User: How does a small protein grip a site made largely of greasy side chains and an exposed strand edge? The target is a thioredoxin domain-containing protein from Pseudomonadota.

Target: MDLTGLRDQPVLVYFWATWCPVCRLEQGSIESVANDYRVVAVAMQSGSPADVASYVHEHRLRVPVINDPGGAISAAWGVRATPTSFIIDRHGQIRFREVGYTSEIGLRLRLWLAGQ

Starting minibinder: SEELYERLKAELRENLADFFDEDDEFEAEEGESGYGTIRVSRNLIVRFRLLEEKGGRAPVVEITRLKDEEIKNDPEARRALVQRLILAALAAL

Backbone model:
Amino acid sequence: MDLTGLRDQPVLVYFWATWCPVCRLEQGSIESVANDYRVVAVAMQSGSPADVASYVHEHRLRVPVINDPGGAISAAWGVRATPTSFIIDRHGQIRFREVGYTSEIGLRLRLWLAGQ
Amino acid sequence: SEELYERLKAELRENLADFFDEDDEFEAEEGESGYGTIRVSRNLIVRFRLLEEKGGRAPVVEITRLKDEEIKNDPEARRALVQRLILAALAAL
């Protein structure tokens, strides 16, 4: 399946929450990865779009954010913990799923492999 | 923000076209404070919100509604639809 936003590029889908301390520690790594790869952050259980936007502004989070306050996205993907990372390959298939902290190097290696 | 909203509409319309039945309507409207609703089918509605520049520019898209009985009973179809929604939003952002 060829989506316009996915043509020949892998994507990191990063599930996080405003209340998640591990996610706070990972922010710099996620932003660094986003400089070189397509990244979207899905906020779980973090309140209204205004609440999430306030957090994003206060903490200078520099990646695109999708809000999932009701859990529809997380339930569809079986996500029960933050952080959780999915790496979608250049063909639109989930290639890697990592629950918990994943180092920047670990994320970059997986993204590189998903782009092959 | 009006340009971002139009990009989001275009990406969603294009990337969801093959999910539409012939009798389903694709409609989108921008509401107050950047809210928008896209009807993918009679029972599948995507609500999104694009936030204004008041305290910074961090566009946030919210996806709140996936009420399609066939998708509800097919976990992989639901996951795949949500994936397409996420990636269309990312492409617009």
């Amino acid at each position: 399946m060829d989506l316009t936003g996915l043509r020949d590029q892998p994507v990191l889908v990063y599930f996080w929450a405003t209340w998640c301390p591990v996610c706070r520690l990972e922010q710099g790594s996620i932003e660094s990865v986003a400089n070189d790869y397509r990244v979207v952050a899905v906020a779980m259980q973090s309140g209204s779009p205004a609440d999430v936007a306030s957090y994003v502004h206060e903490h200078r989070l520099r990646v695109p954010v999708i809000n999932d306050p009701g859990g529809a996205i997380s339930a569809a993907w079986g996500v029960r913990a933050t952080p959780t990372s999915f790496i979608i390959d250049r063909h639109g298939q989930i290639r890697f799923r990592e629950v918990g902290y994943t180092s920047e190097i670990g994320l970059r290696l997986r993204l590189w492999l998903a782009g092959q | 923000s009006e340009e971002l909203y139009e990009r989001l509409k275009a990406e969603l319309r294009e990337n969801l076209a093959d999910f539409f039945d012939e009798d389903d309507e694709f409609e989108a409207e921008e509401g107050e404070s950047g809210y928008g609703t896209i009807r993918v089918s009679r029972n599948l509605i995507v609500r999104f919100r694009l936030l204004e520049e008041k305290g910074g520019r961090a566009p946030v898209v919210e996806i709140t509604r996936l009420k399609d009985e066939e998708i509800k009973n097919d976990p992989e179809a639901r996951r795949a639809l949500v994936q397409r929604l996420i990636l269309a939003a990312l492409a617009a952002l």

Expert: It must bury nonpolar surface while satisfying the backbone groups it covers. Here the binder's fourth strand pairs with target Val65 and Asn67, and its third helix lies across a hydrophobic patch. All structures and binding effects here are computed, not measured.

User: Starting from that working design, is the binder change Ile86→Val beneficial, detrimental or neutral?

Expert: Detrimental, by prediction. Ile86, on the third helix, touches target Val13, Ile66, Ile73 and Trp77. Valine, a carbon shorter, loses Val13 and Trp77, probably underfilling the pocket.

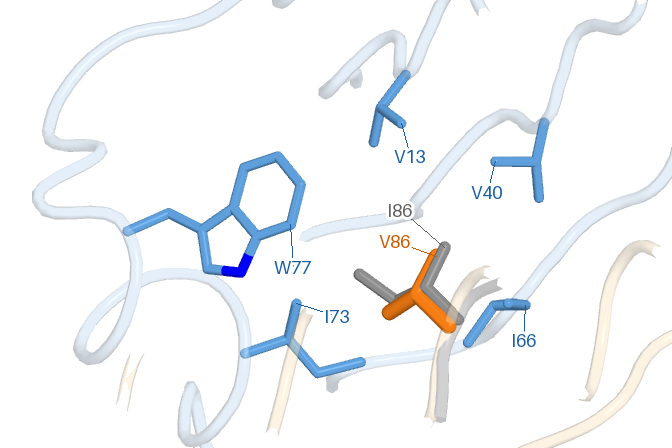
Ile86→Val near target Val13, Ile66, Ile73 and Trp77, with the old side chain gray, the new orange and the target blue. In every panel, a dashed line is a polar contact in that particular model; the text follows the consensus of the predictions, so the two can differ.

User: Would Arg49→Tyr, Leu51→Val and Gln83→Glu together make a stronger or weaker binder?

Expert: Much weaker, as modelled, with no reliable pose. Arg49 and Leu51, on the third strand, originally cover target Pro49, while Gln83 donates a hydrogen bond to target Gly92's backbone, which charged glutamate cannot. No single change can be blamed.

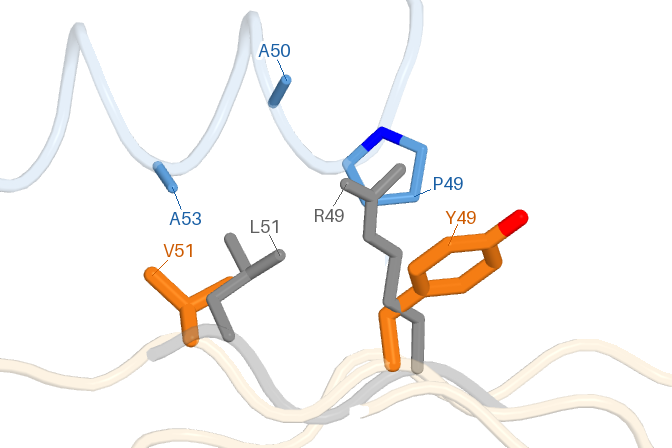
Leu51→Val and Arg49→Tyr, laid onto the earlier pose, near target Pro49, Ala50 and Ala53.

User: Is Gln83→Ile alone a stronger or weaker candidate?

Expert: Far weaker, the predictions suggest, and its placement is uncertain. Besides bonding to target Gly92, this helix glutamine rests against target Trp77 and Ile88. Isoleucine offers grease but no hydrogen bond, so the polar tip probably matters.

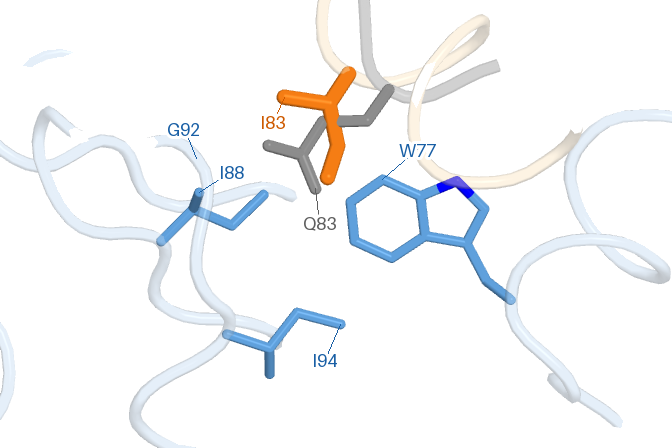
Gln83→Ile near target Trp77, Ile88, Gly92 and Ile94.

User: Would Gly56→Tyr hurt the binder's grip?

Expert: No, predicted binding holds steady. This fourth-strand glycine grazes target His57, and tyrosine merely grazes target Arg62, apparently burying little.

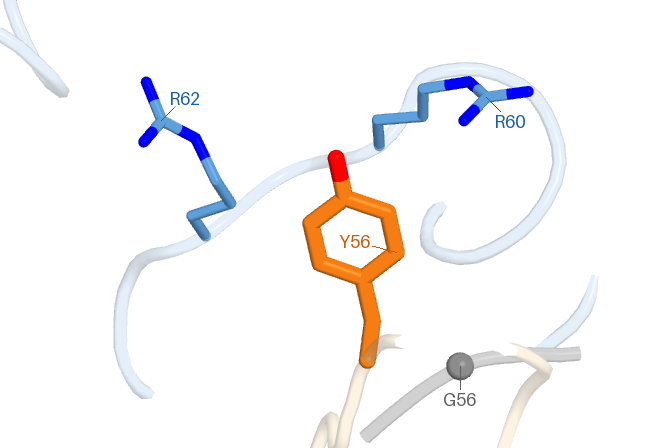
Gly56→Tyr, with the old binder laid onto the new pose, near target Arg60 and Arg62.

User: Should Glu62→Phe, Leu66→Ile and Leu90→Tyr leave binding intact or alter it?

Expert: Alter it, much for the worse by prediction, leaving no dependable pose. Phenylalanine cannot keep Glu62's hydrogen bond from the fourth strand to target Asn67. Tyrosine may crowd Leu90's seat on target Val39, Val40 and Pro64. Binder Leu66 has no lasting contact.

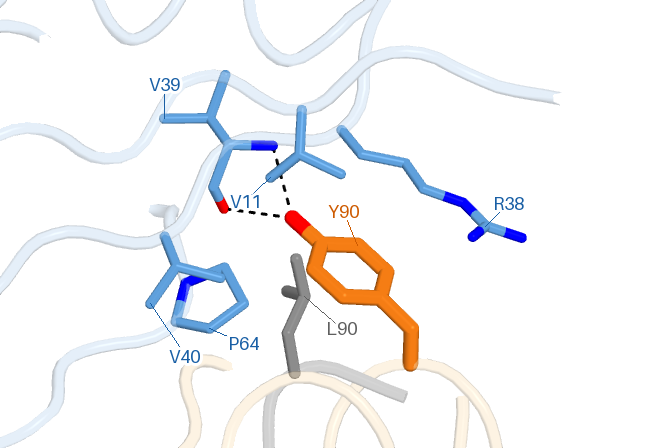
Leu90→Tyr near target Val11, Arg38, Val39, Val40 and Pro64.

User: Which label fits Gly56→Asn: beneficial, detrimental or neutral?

Expert: Neutral, as computed. Asparagine gives up the glancing touch on target His57 and finds no regular partner, so this position looks peripheral.

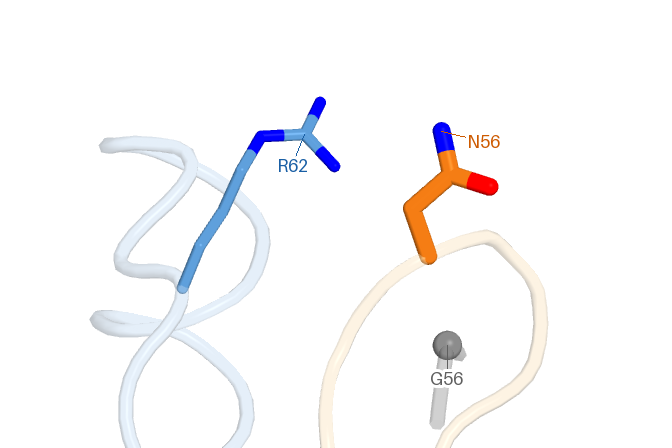
Gly56→Asn, with the old binder laid onto the new pose, near target Arg62.

User: Does Glu14→Asp give a stronger or weaker binder?

Expert: Neither; predicted binding is comparable. On the first helix, glutamate brushes target Thr4, whereas aspartate leans on target Leu3. The charge is preserved and the trade seems even.

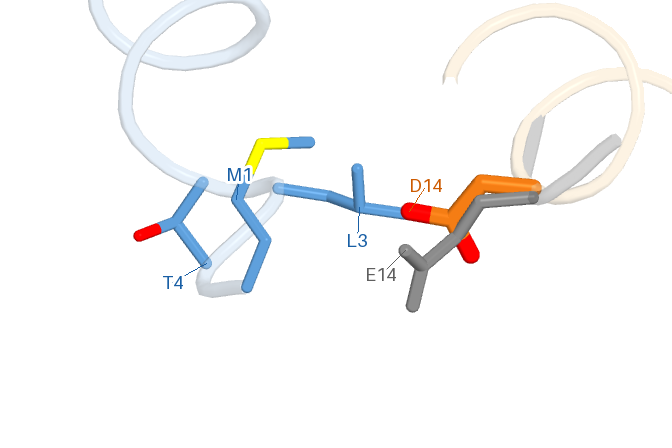
Glu14→Asp near target Met1, Leu3 and Thr4.

User: Is the mutant with Leu51→Gln, Glu62→Arg and Ala89→Gly a stronger or weaker candidate?

Expert: Much weaker, it seems from the modelling, which cannot place it confidently. Leu51's contact with target Pro49 and Ala53 turns polar, the charge beside target Asn67 reverses, and the helix methyl touching target Ile66 disappears. Any could contribute.

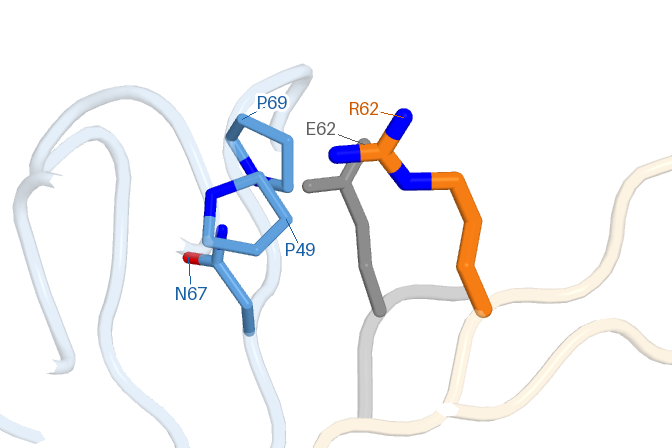
Glu62→Arg near target Pro49, Asn67 and Pro69.

User: Would Ile63→Thr, Ala89→Val and Leu93→Val hurt the grip?

Expert: Yes, they are predicted to weaken it. Ile63, on the fourth strand, touches target Ile66 and Ile73 and pairs with Asn67's backbone; smaller, polar threonine keeps none of this. The new valines retain their contacts with target Ile66 and Pro64, making threonine a plausible but unproven cause.

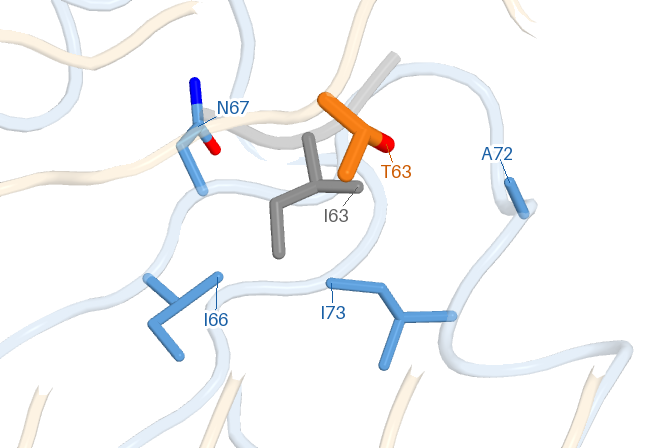
Ile63→Thr near target Ile66, Asn67, Ala72 and Ile73.

User: Do Gly55→Asn, Ile63→Ala and Ile86→Val leave binding intact or alter it?

Expert: The predicted effect is a large loss, with no trustworthy pose. Gly55 sits in a loop without steady target contact. Both isoleucines meet target Ile66 and Ile73, so trimming them together may hollow out the interface.

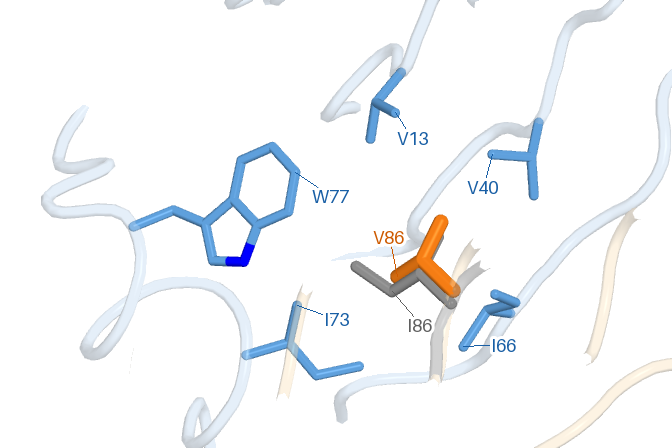
Ile86→Val near target Val13, Val40, Ile66, Ile73 and Trp77.

User: Is Glu11→Ala beneficial, detrimental or neutral?

Expert: Neutral, by prediction. This first-helix glutamate only skims target Thr4, so alanine's loss of that touch apparently costs little.

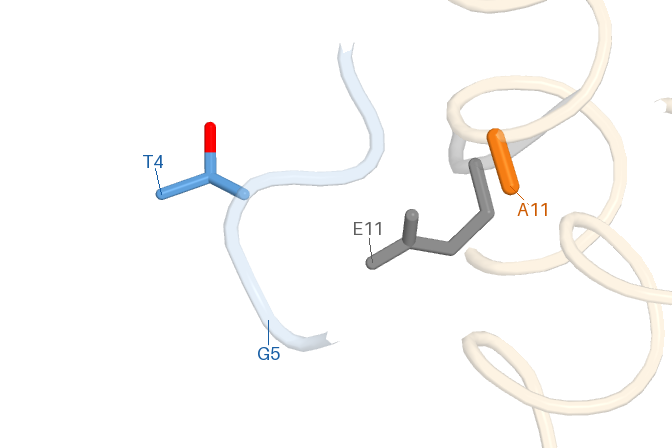
Glu11→Ala near target Thr4 and Gly5.

User: Would Glu14→Val, Glu62→Ala and Gln83→Glu give a stronger or weaker binder?

Expert: Far weaker, as computed, without a settled pose. Glu14 is marginal, but the other changes remove the side-chain groups that hydrogen-bond to target Asn67 and Gly92, a likelier explanation.

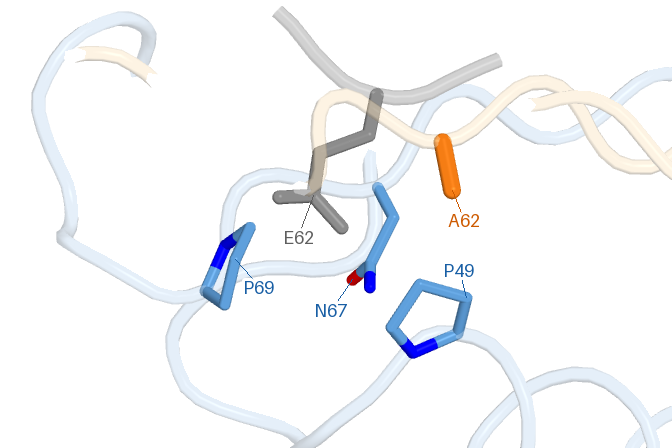
Glu62→Ala near target Pro49, Asn67 and Pro69.

User: Do Glu11→Ile, Glu62→Ser and Ile86→Ala make a stronger or weaker candidate?

Expert: A much weaker one is predicted, and its position is unresolved. Glu11 contributes little, but serine may be too short to replace Glu62 against target Pro49, Asn67 and Pro69, and alanine would leave Ile86's pocket largely empty.

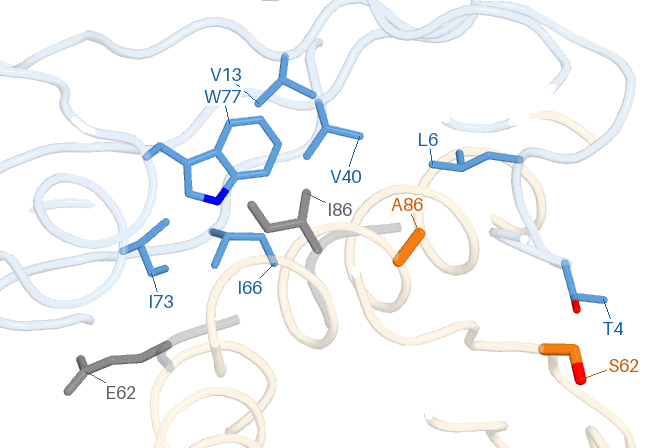
Ile86→Ala and Glu62→Ser, with target Val13, Val40, Ile66, Ile73 and Trp77 among the residues drawn.

User: Would Arg78→Pro hurt the grip?

Expert: Yes, severely in the model, which finds no convincing pose. Arg78's faint contact with target Ala76 cannot explain that. Proline lacks a backbone NH and may distort the third helix.

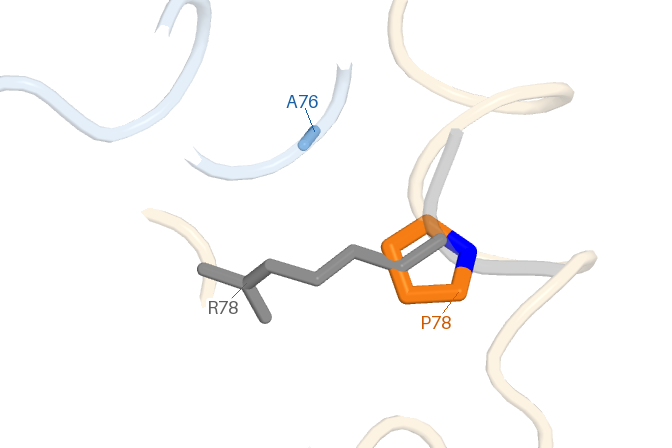
Arg78→Pro near target Ala76.

User: Should I expect Leu87→Tyr to leave binding intact or alter it?

Expert: Alter it, for the better by prediction. Leucine on the third helix touches target Val11; tyrosine keeps that and adds target Leu6. Its longer reach probably helps, although binder Gln83 slips off target Ile88. This mutant becomes the working design.

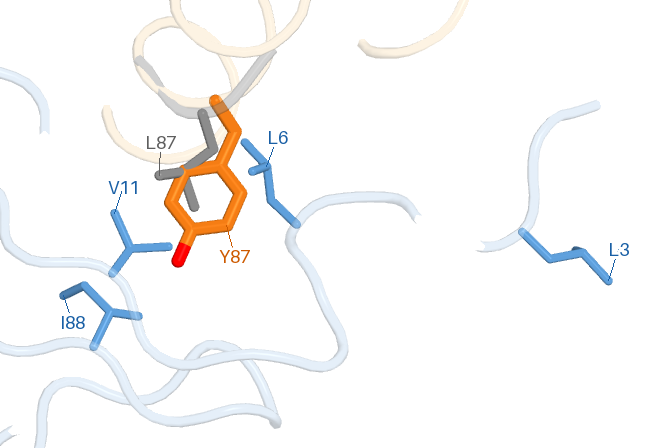
Leu87→Tyr near target Leu3, Leu6, Val11 and Ile88.

User: On that background, are Pro59→Ile, Arg78→Tyr and Leu93→Gln beneficial, detrimental or neutral?

Expert: Strongly beneficial, as modelled. Pro59 only grazes target Val65, whereas isoleucine rests on target Pro64 and, having a backbone NH, can extend the strand pairing with Val65. Tyr78 goes beyond arginine's light touch to cover target Ala72, Ile73 and Ala76. Terminal Gln93 keeps leucine's contact with target Pro64 and adds a hydrogen bond to target Arg62's backbone.

Binder Ile63 meanwhile loses target Ile73 and Asn67, so those contacts are dispensable here. The credit cannot be divided, and all three changes enter the working design.

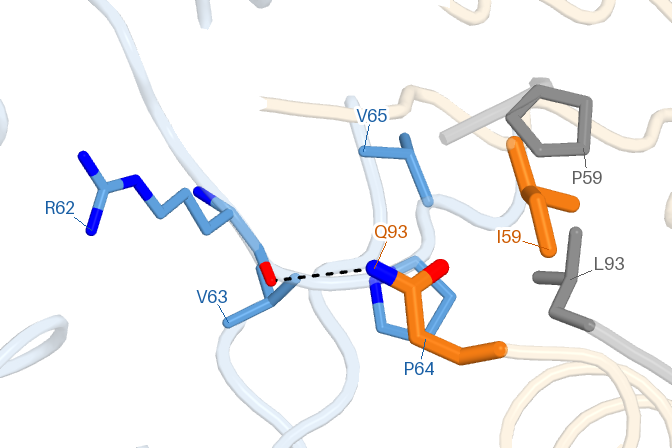
Leu93→Gln and Pro59→Ile near target Arg62, Val63, Pro64 and Val65.

User: Would adding Leu51→Ile, Glu62→Asn and Arg84→Gln make a stronger or weaker binder?

Expert: Much weaker, by prediction. Ile51 keeps target Ala53 and His57 and adds Val56, while helix residue Gln84 replaces a like-charge encounter with target Arg7 by a hydrogen bond. Both look helpful, but shorter Asn62 loses target Pro69 and the hydrogen bond to target Asn67. That makes it the leading suspect, though it is not isolated.

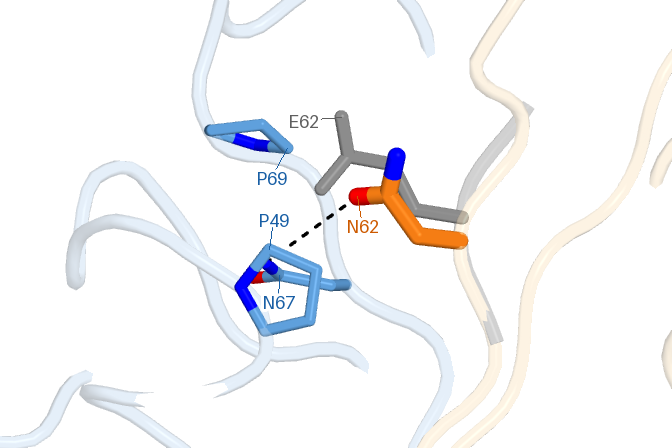
Glu62→Asn near target Pro49, Asn67 and Pro69.

User: Is Ala89→Leu a stronger or weaker candidate?

Expert: Neither; it seems equivalent in the model. Alanine now touches target Pro64, and leucine also reaches target Ile66. The contacts do not explain why this brings no gain.

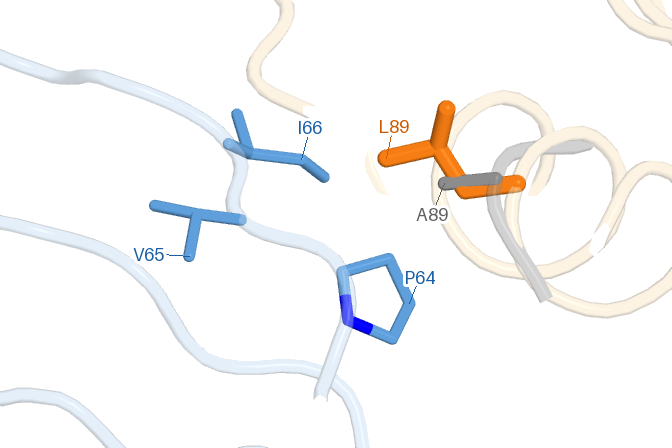
Ala89→Leu near target Pro64, Val65 and Ile66.

User: Would Glu53→Asp, Tyr87→Arg and Gln93→Leu hurt the grip?

Expert: No, predicted binding stays level. Asp53, on the third strand, preserves the hydrogen bond to target His57. Tyr87 now lies against target Arg7, while arginine only brushes target Asp8. Leu93 trades the bond to target Arg62 for contact with target Val63. Neither Tyr87 nor Gln93 looks essential here, though effects could cancel.

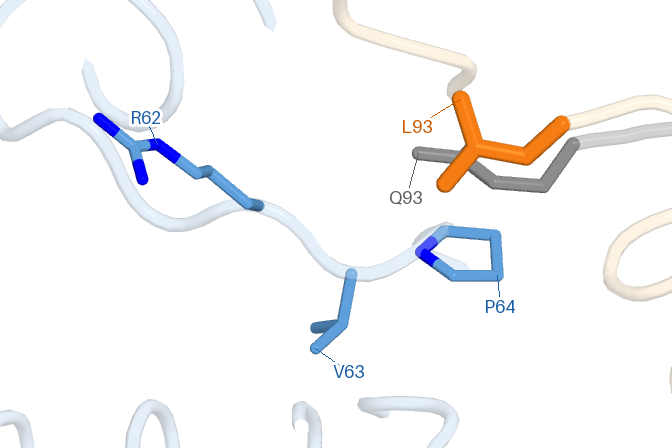
Gln93→Leu near target Arg62, Val63 and Pro64.

User: Which design comes out best overall?

Expert: The working design carrying Pro59→Ile, Arg78→Tyr, Leu87→Tyr and Leu93→Gln, confidently placed and predicted to bind far better than the start.

Final sequence: SEELYERLKAELRENLADFFDEDDEFEAEEGESGYGTIRVSRNLIVRFRLLEEKGGRAIVVEITRLKDEEIKNDPEAYRALVQRLIYAALAAQ

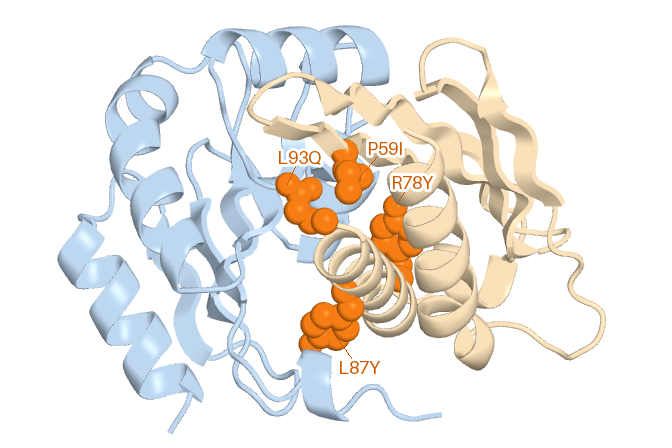
The whole final complex, with the target pale blue, the binder pale orange and side chains differing from the start as orange spheres.

User: What does this target want from a binder?

Expert: The predictions favor a strand paired with target Val65 and Asn67, through binder Ile59 and Val61, beside a helix that fills the hydrophobic patch. On that helix they favor isoleucine at 86, reaching target Val13 and Trp77, and glutamine at 83, bonding to target Gly92. Leu90 covers target Val11 and Val40.

Tyr78 over target Ile73 belongs to the best combination, and Tyr87 helps on the starting background. Glu62 looks worth keeping against target Asn67, although it is only ever replaced alongside other changes. Binder positions 11, 14 and 56 tolerate the single changes tried, as does 89 with leucine.

The predictions argue against proline at 78, shrinking Ile86, losing the amide at 83, and assuming that more contact always means tighter binding.